Nanobody replacements against a DUF1828 domain-containing protein

An arginine on a strand, set between two phenylalanines, marked this site on the target, a DUF1828 domain-containing protein from the Terrabacteria group. The site also included an acidic loop and part of a helix.

Target sequence: MLDLYEAVKNCKLGAFLRTFENRIIITTLIFFKNYDESVALYIEPTDEENTYIISDCHSVTDYWETMYINPDDFKEQISKIGISFEDRCFNSKIYATNEQDLHSSIWRFIEKLFLLANIELLK

Starting nanobody: QVQLVESGGGLVQAGASLRLSCAASGSISNTRINFAGWYRQAPGKQRELVAAIIGRRGRTNYADSVKGRFTISRDRAKNMVYLQMNSLKPEDTAVYYCNFDYLESGDFEDSWGQGTQVTVSS

Folding the sequences together gives this model.
């Protein structure tokens, strides 16, 4: 069985991991353009085996608000990225049976966050 | 070095309120604080995170056991972080610690305070 904390730690996403009940909070070293705070992520197991939820914890929506980016102007571009959005958070469901698949899924999620943060460049 | 001092603990009855403060000093003015959190540790238990405030806009997160009762806030100008604790229960009895992370020399570092005791009697 995958040890989630150790697997996330080995992904080397950034400076600190903190456990919040069964949720892992990741303070990353990843920054959006012209922004003075790093991206934070949550990852937590689900009731289904080998299945996790990863969330951006408002990182994108906070960035948009700070940079005066109105997502209503980019609805088509946002929908093409294909990522779940609920309660101001972008989320993905991850299936992984090993560290490598988990790491790949986490980095794919981060790639989508960068596309969202740079939405004005996607035309 | 960032130095943290917690205050505001005490002995109270169940249902009472307390407000904890965490003062950060030292080299803080040249450092970006990305995370500030309140942990607690009851005797014989592991230290647990109960409230966190993250990033410039102050995204807040709470443990289920304190949600709706505790409120974390901060004053970025004074480098202060607060925990308003309402409707206190005996289960909230613990030493409360604040913890900041900050960016220094291209890496994040963290700092911890000495803790403040909160005791809630039934």
């Amino acid at each position: 069985m995958l040890d989630l904390y150790e697997a996330v730690k080995n992904c080397k996403l950034g400076a600190f991991l903190r456990t919040f009940e069964n949720r892992i909070i990741i303070t990353t070293l990843i920054f959006f353009k012209n922004y003075d705070e790093s991206v934070a992520l949550y990852i937590e197991p689900t009731d289904e085996e080998n299945t996790y939820i990863i969330s951006d914890c408002h990182s994108v929506t906070d960035y948009w608000e700070t940079m005066y980016i109105n997502p209503d102007d980019f609805k088509e571009q946002i929908s093409k990225i294909g990522i779940s959005f609920e309660d101001r958070c972008f989320n993905s469901k991850i299936y992984a049976t090993n560290e490598q698949d988990l790491h790949s899924s986490i980095w794919r999620f981060i790639e989508k966050l960068f596309l969202l943060a740079n939405i004005e460049l996607l035309k | 070095q960032v130095q943290l001092v917690e205050s505001g603990g005490g002995l109270v009855q169940a249902g009472a309120s307390l407000r904890l403060s965490c003062a950060a000093s030292g080299s803080i003015s040249n450092t970006r604080i990305n995370f500030a959190g309140w942990y607690r540790q009851a005797p014989g238990k592991q230290r647990e995170l109960v409230a966190a405030i993250i990033g410039r806009r102050g995204r807040t997160n709470y443990a289920d056991s304190v949600k709706g009762r505790f409120t974390i806030s901060r004053d970025r100008a004074k480098n202060m972080v607060y925990l308003q604790m309402n409707s206190l229960k005996p289960e909230d009895t613990a030493v409360y610690y604040c913890n900041f992370d900050y960016l220094e020399s291209g890496d994040f570092e963290d700092s911890w305070g000495q803790g403040t005791q909160v005791t809630v009697s039934s």

Structures and outcomes alike came from computational prediction, and nothing was assayed. Numbering is sequential along each chain, not an antibody scheme. Each variant was built on the best design so far and compared with it, and only gains were carried forward. Replaced residues belong to the binder, and their contact partners to the target.

1. I54F+R56T+N61Y changed CDR2, where Ile54 touched Ile25, Asn61 touched Phe20, and Arg56 made a salt bridge to Asp36 and a backbone hydrogen bond to Glu37. The result was a predicted loss. The binder could not be placed reliably, and no single replacement could be blamed.

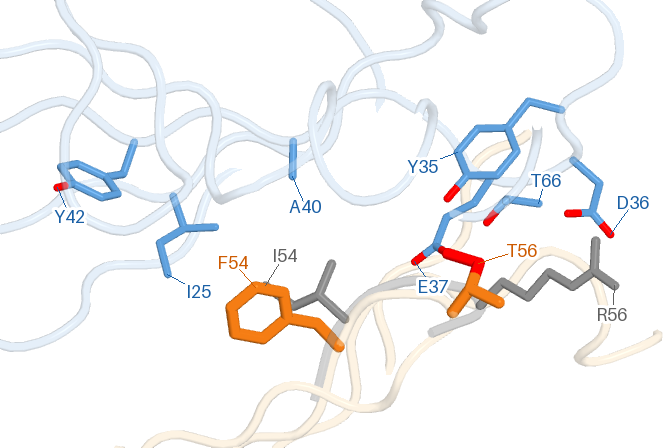
R56T and I54F near target Ile25, Asp36 and Glu37, with old side chains gray, new ones orange and target residues blue. Here and below, any dashes link polar atoms that lie close in one sampled model; the text counts only contacts that most of the models share.

2. F35E put an acid in CDR1 in place of a ring resting against Arg18. A large predicted loss followed. No dependable pose emerged; possibly a charge was too costly to bury here, even beside an arginine.

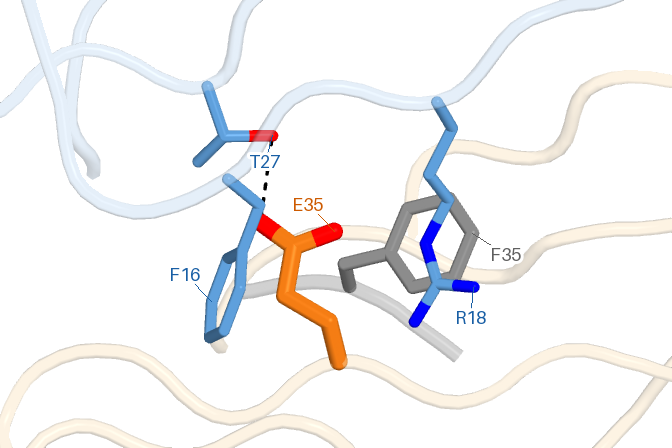
F35E beside target Phe16, Arg18 and Thr27.

3. N34R lengthened a CDR1 residue that grazed Thr27, Glu37 and Ser38. The prediction hardly moved. Arg34 added a salt bridge to Glu37 and hydrogen bonds to Ser59 and the Ser38 backbone, perhaps offset by the cost of immobilizing a flexible side chain.

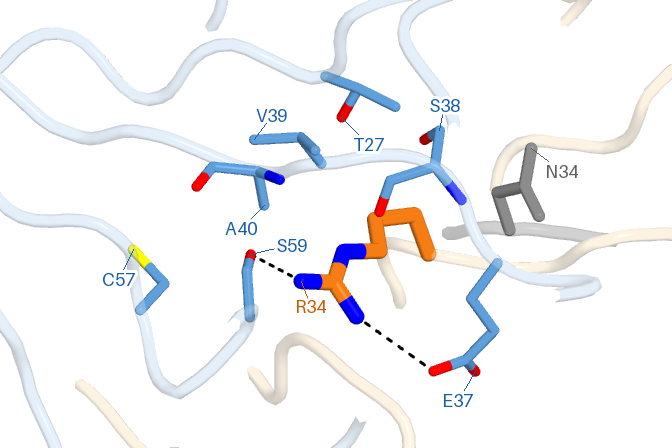
N34R among target Thr27, Glu37, Ser38 and Ser59.

4. R56K exchanged the CDR2 arginine paired with Asp36 for lysine. Predicted binding held level. Lys56 kept the salt bridge and the backbone bond to Glu37, suggesting that either cation suited the acidic loop.

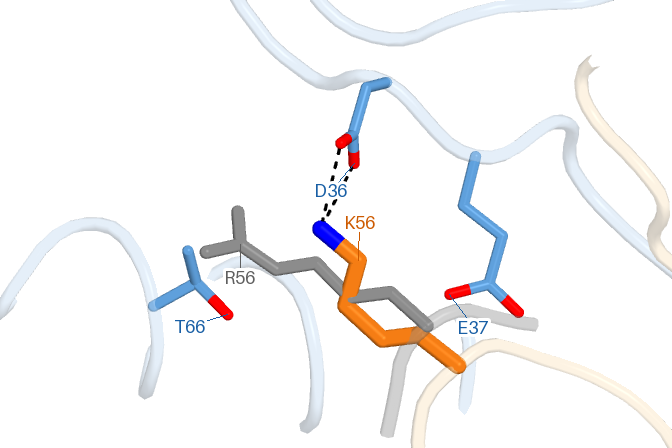
R56K with target Asp36, Glu37 and Thr66.

5. E109F replaced a CDR3 glutamate that only brushed Phe16. There was no clear predicted change. The new ring made equally little contact, so the position seemed peripheral.

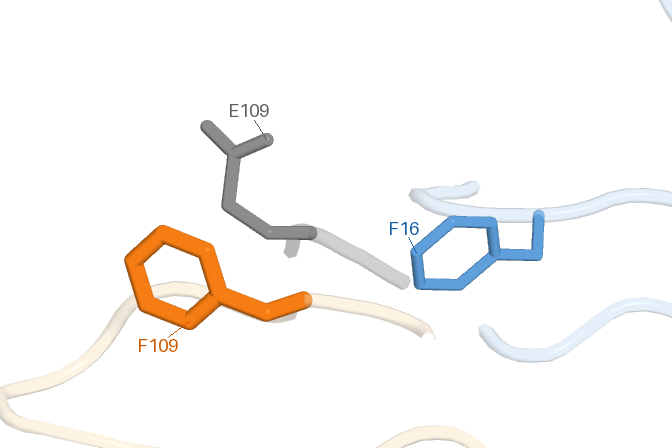
E109F near target Phe16.

6. R32H altered a CDR1 residue lying against Asp36. The prediction stayed about the same. His32 kept that contact and hydrogen-bonded to the Asp36 backbone, so arginine appeared dispensable here.

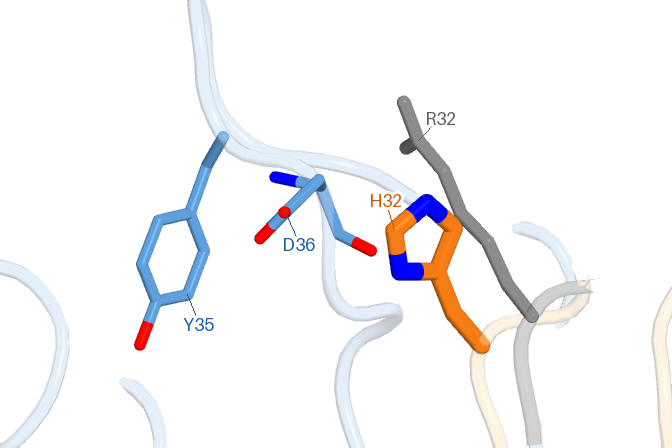
R32H beside target Tyr35 and Asp36.

7. R57S shortened a CDR2 arginine that lay against the target helix, touching Asp62 and forming a salt bridge with Glu65. It brought a predicted gain and was kept. Ser57 hydrogen-bonded to His58 and Asp62, with a backbone bond to Asp62 as well, and binder Arg56 now reached that aspartate too. The small side chain probably let the loop sit closer.

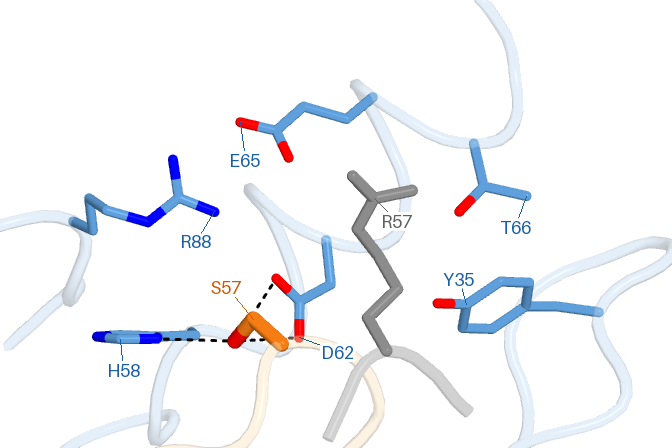
R57S with target His58, Asp62 and Glu65.

8. F108Y added a hydroxyl to the CDR3 ring nestled among Ala15, Phe16, Thr27, Leu29, Phe31 and Ser38. The predicted effect was neutral. Tyr108 gained a hydrogen bond to Ser38 but lost touch with Phe31, plausibly an even trade.

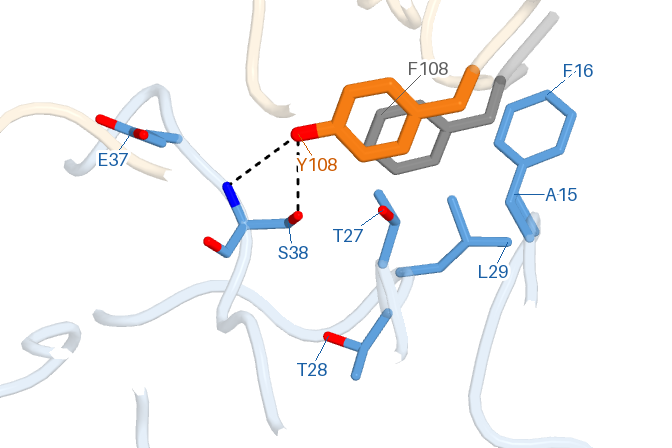
F108Y among target Ala15, Phe16, Thr27, Leu29 and Ser38.

9. N34I+F35R+E109V replaced Asn34, which touched Thr27 and hydrogen-bonded to Ser38, Phe35, which leaned on Arg18, and Glu109, which skimmed Phe16. The predicted loss was large. No pose was trustworthy. Repulsion between binder Arg35 and target Arg18 may have contributed, as may the removal of the Asn34 amide.

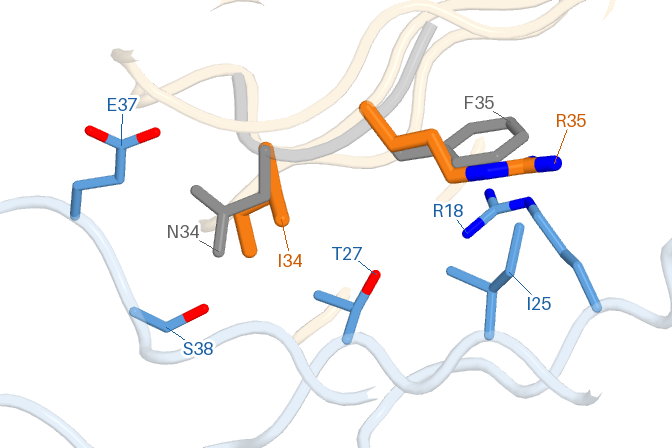
N34I and F35R, laid onto the earlier design's pose, near target Arg18, Thr27 and Ser38.

10. R59Y replaced a CDR2 arginine that contacted Tyr42, Cys57 and Cys89, hydrogen-bonded to His58 and sat near the like charge of Arg23. This was a large predicted gain and was carried forward. Tyr59 lay against Cys57, His58 and Cys89, while target Arg23 gained a salt bridge with binder Asp64 and a backbone hydrogen bond with binder Tyr62. Removing the repulsion likely freed Arg23 to engage the framework.

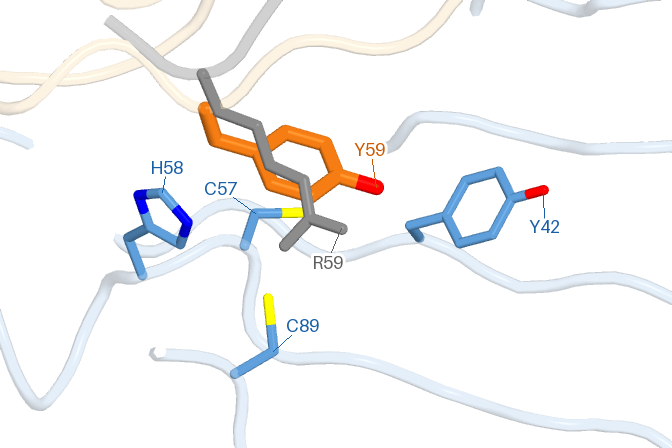
R59Y with target Tyr42, Cys57, His58 and Cys89.

11. F35E was tried again in this new background, where Phe35 touched Arg18 and Ile25. Once more it gave a large predicted loss. Glu35 formed a salt bridge with Arg18 and a hydrogen bond to Thr27, but the new framework bonds to target Arg23 disappeared. The ion pair apparently could not repay desolvating the acid and disturbing other contacts.

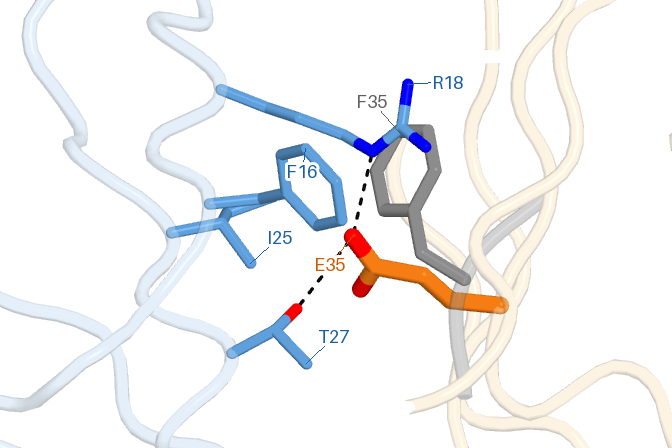
F35E with target Phe16, Arg18, Ile25 and Thr27.

12. F35N+N99I+L103F changed the same ring and two CDR3 residues: Asn99, hydrogen-bonded to Arg18, and Leu103, which had no stable partner. Predicted binding was essentially unchanged. Asn35 hydrogen-bonded to Thr27, Ile99 scarcely reached Arg18, and Phe103 met Phe31. A neutral amide thus seemed tolerable at binder position 35, although the other replacements may have compensated.

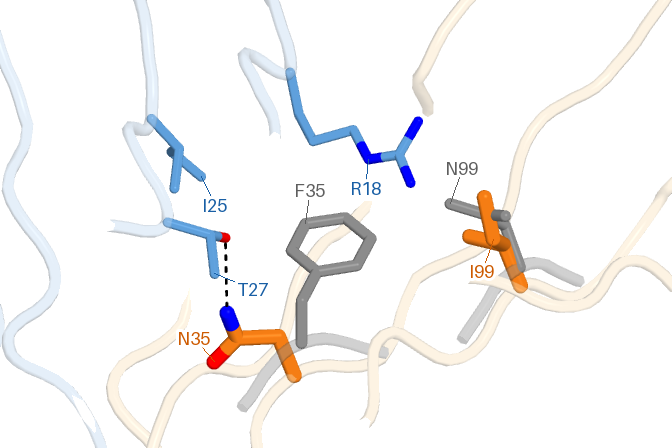
F35N and N99I near target Arg18, Ile25 and Thr27.

13. R56L+N99G+D101T replaced Arg56, bonded to target Tyr35, Asp36, Glu37 and Asp62, and two partners of Arg18: Asn99 and the salt-bridging Asp101, which also contacted Phe16 and Thr27. The variant showed a predicted loss. Leu56 held only Asp62, Gly99 had no lasting contact, and Thr101 touched Phe16 and hydrogen-bonded to Arg18. Losing the original salt bridges was a likely cause, even though binder Asp110 formed a new one with Arg18.

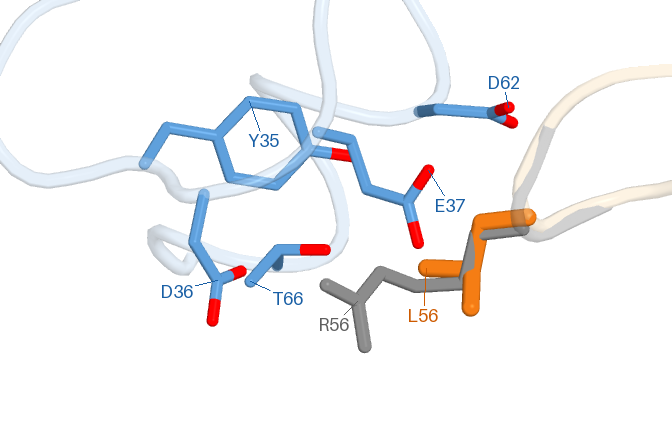
R56L with target Tyr35, Asp36, Glu37 and Asp62.

14. R32G+N34H+F108Y changed Arg32, by now without a consistent contact, Asn34, touching Thr27 and bonded to Ser38, and Phe108, against Ala15, Thr27, Leu29 and Ser38. Together they produced a predicted gain and were retained. Gly32 stayed clear of the target, His34 kept the asparagine's contacts, and Tyr108 traded Leu29 for Phe16 and Phe31 while hydrogen-bonding to the side chain and backbone of Ser38. The fit around Ser38 may have improved, but F108Y alone had been neutral earlier, so no one replacement earned the credit.

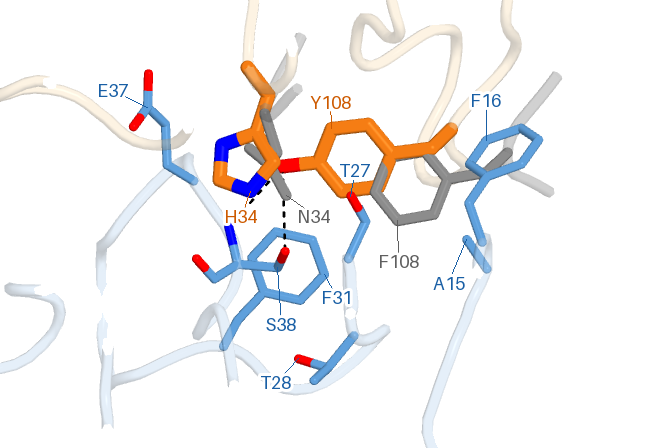
F108Y and N34H among target Phe16, Thr27, Phe31 and Ser38.

15. T31V+F35Y+G55A altered CDR1 Thr31, against Asp36 and Glu37, Phe35, against Arg18, and CDR2 Gly55, just within reach of Glu37 and Asp62. A large predicted loss resulted. Val31 left the acidic loop, binder Tyr35 still met Arg18, and Ala55 made only faint contacts. The lost threonine hydroxyl or added bulk may have mattered, but the contacts did not explain so large an effect.

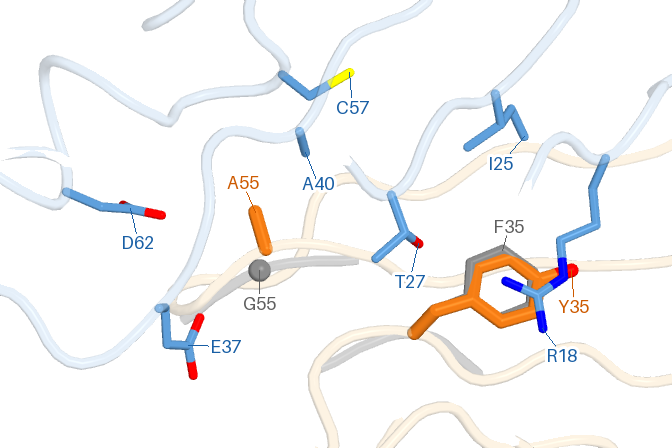
F35Y and G55A near target Arg18, Glu37, Cys57 and Asp62.

16. D110T replaced a CDR3 aspartate resting on Phe16. It came out as a predicted loss. Thr110 still touched Phe16, but binder Asp101 lost its packing against Arg18 and Thr27, hinting that Asp110 had helped position the loop.

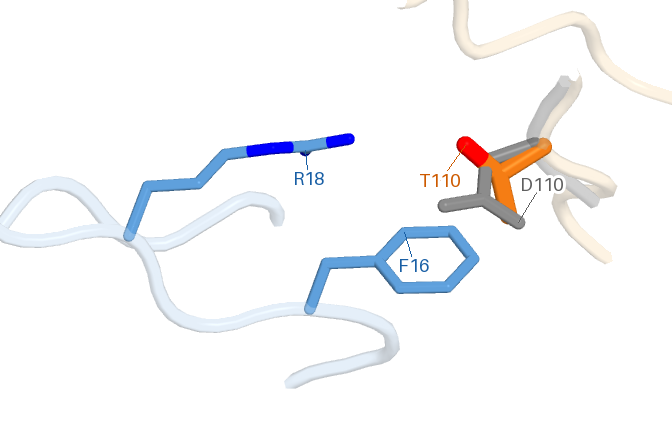
D110T beside target Phe16 and Arg18.

17. Y108N put a small amide in place of the CDR3 ring that contacted Ala15, Phe16, Thr27 and Phe31 and bonded to Ser38. The outcome was a predicted loss. Asn108 made no persistent contact, probably because it was too short and polar for this largely hydrophobic patch.

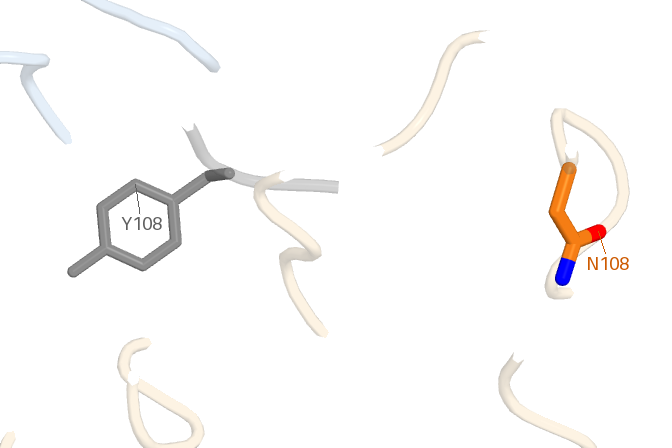
Y108N, with the old binder laid onto the new pose and no target residue close enough to draw.

The best design overall carried R32G+N34H+R57S+R59Y+F108Y. It was a large predicted gain over the start, with a confidently modelled interface.

Final sequence: QVQLVESGGGLVQAGASLRLSCAASGSISNTGIHFAGWYRQAPGKQRELVAAIIGRSGYTNYADSVKGRFTISRDRAKNMVYLQMNSLKPEDTAVYYCNFDYLESGDYEDSWGQGTQVTVSS

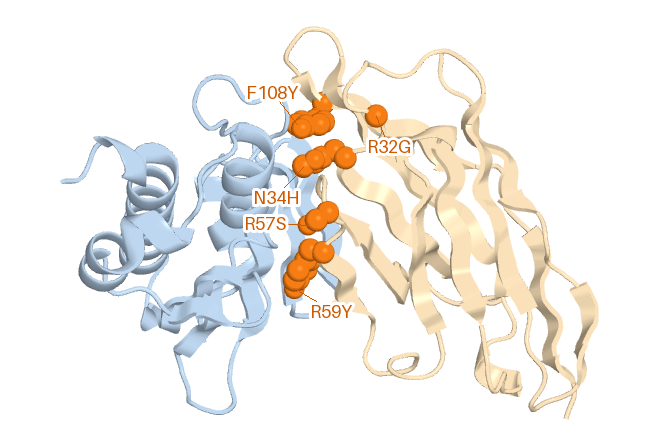
The whole final complex, with the target pale blue, the binder pale orange and side chains that differ from the start as orange spheres.

The predictions favored a CDR2 with a small polar residue at 57, bonding to target His58 and Asp62, and an uncharged aromatic at 59, leaving target Arg23 to pair with binder Asp64. Arginine or lysine at binder position 56 suited target Asp36. In CDR3 they favored an aromatic ring at 108, on the patch around target Phe16 and Thr27, and aspartate at 110. The best design also kept Phe35, Asn99 and Asp101 around target Arg18, and a polar residue at 34 bonded to target Ser38.

The predictions disfavored glutamate at binder position 35, arginine at 57 or 59, and a small amide at 108. Arginine or tyrosine at 35 and uncharged residues at 56 also accompanied losses, though only in combinations. A new salt bridge alone did not secure a predicted gain; close fit and the relief of like-charge crowding appeared to matter more.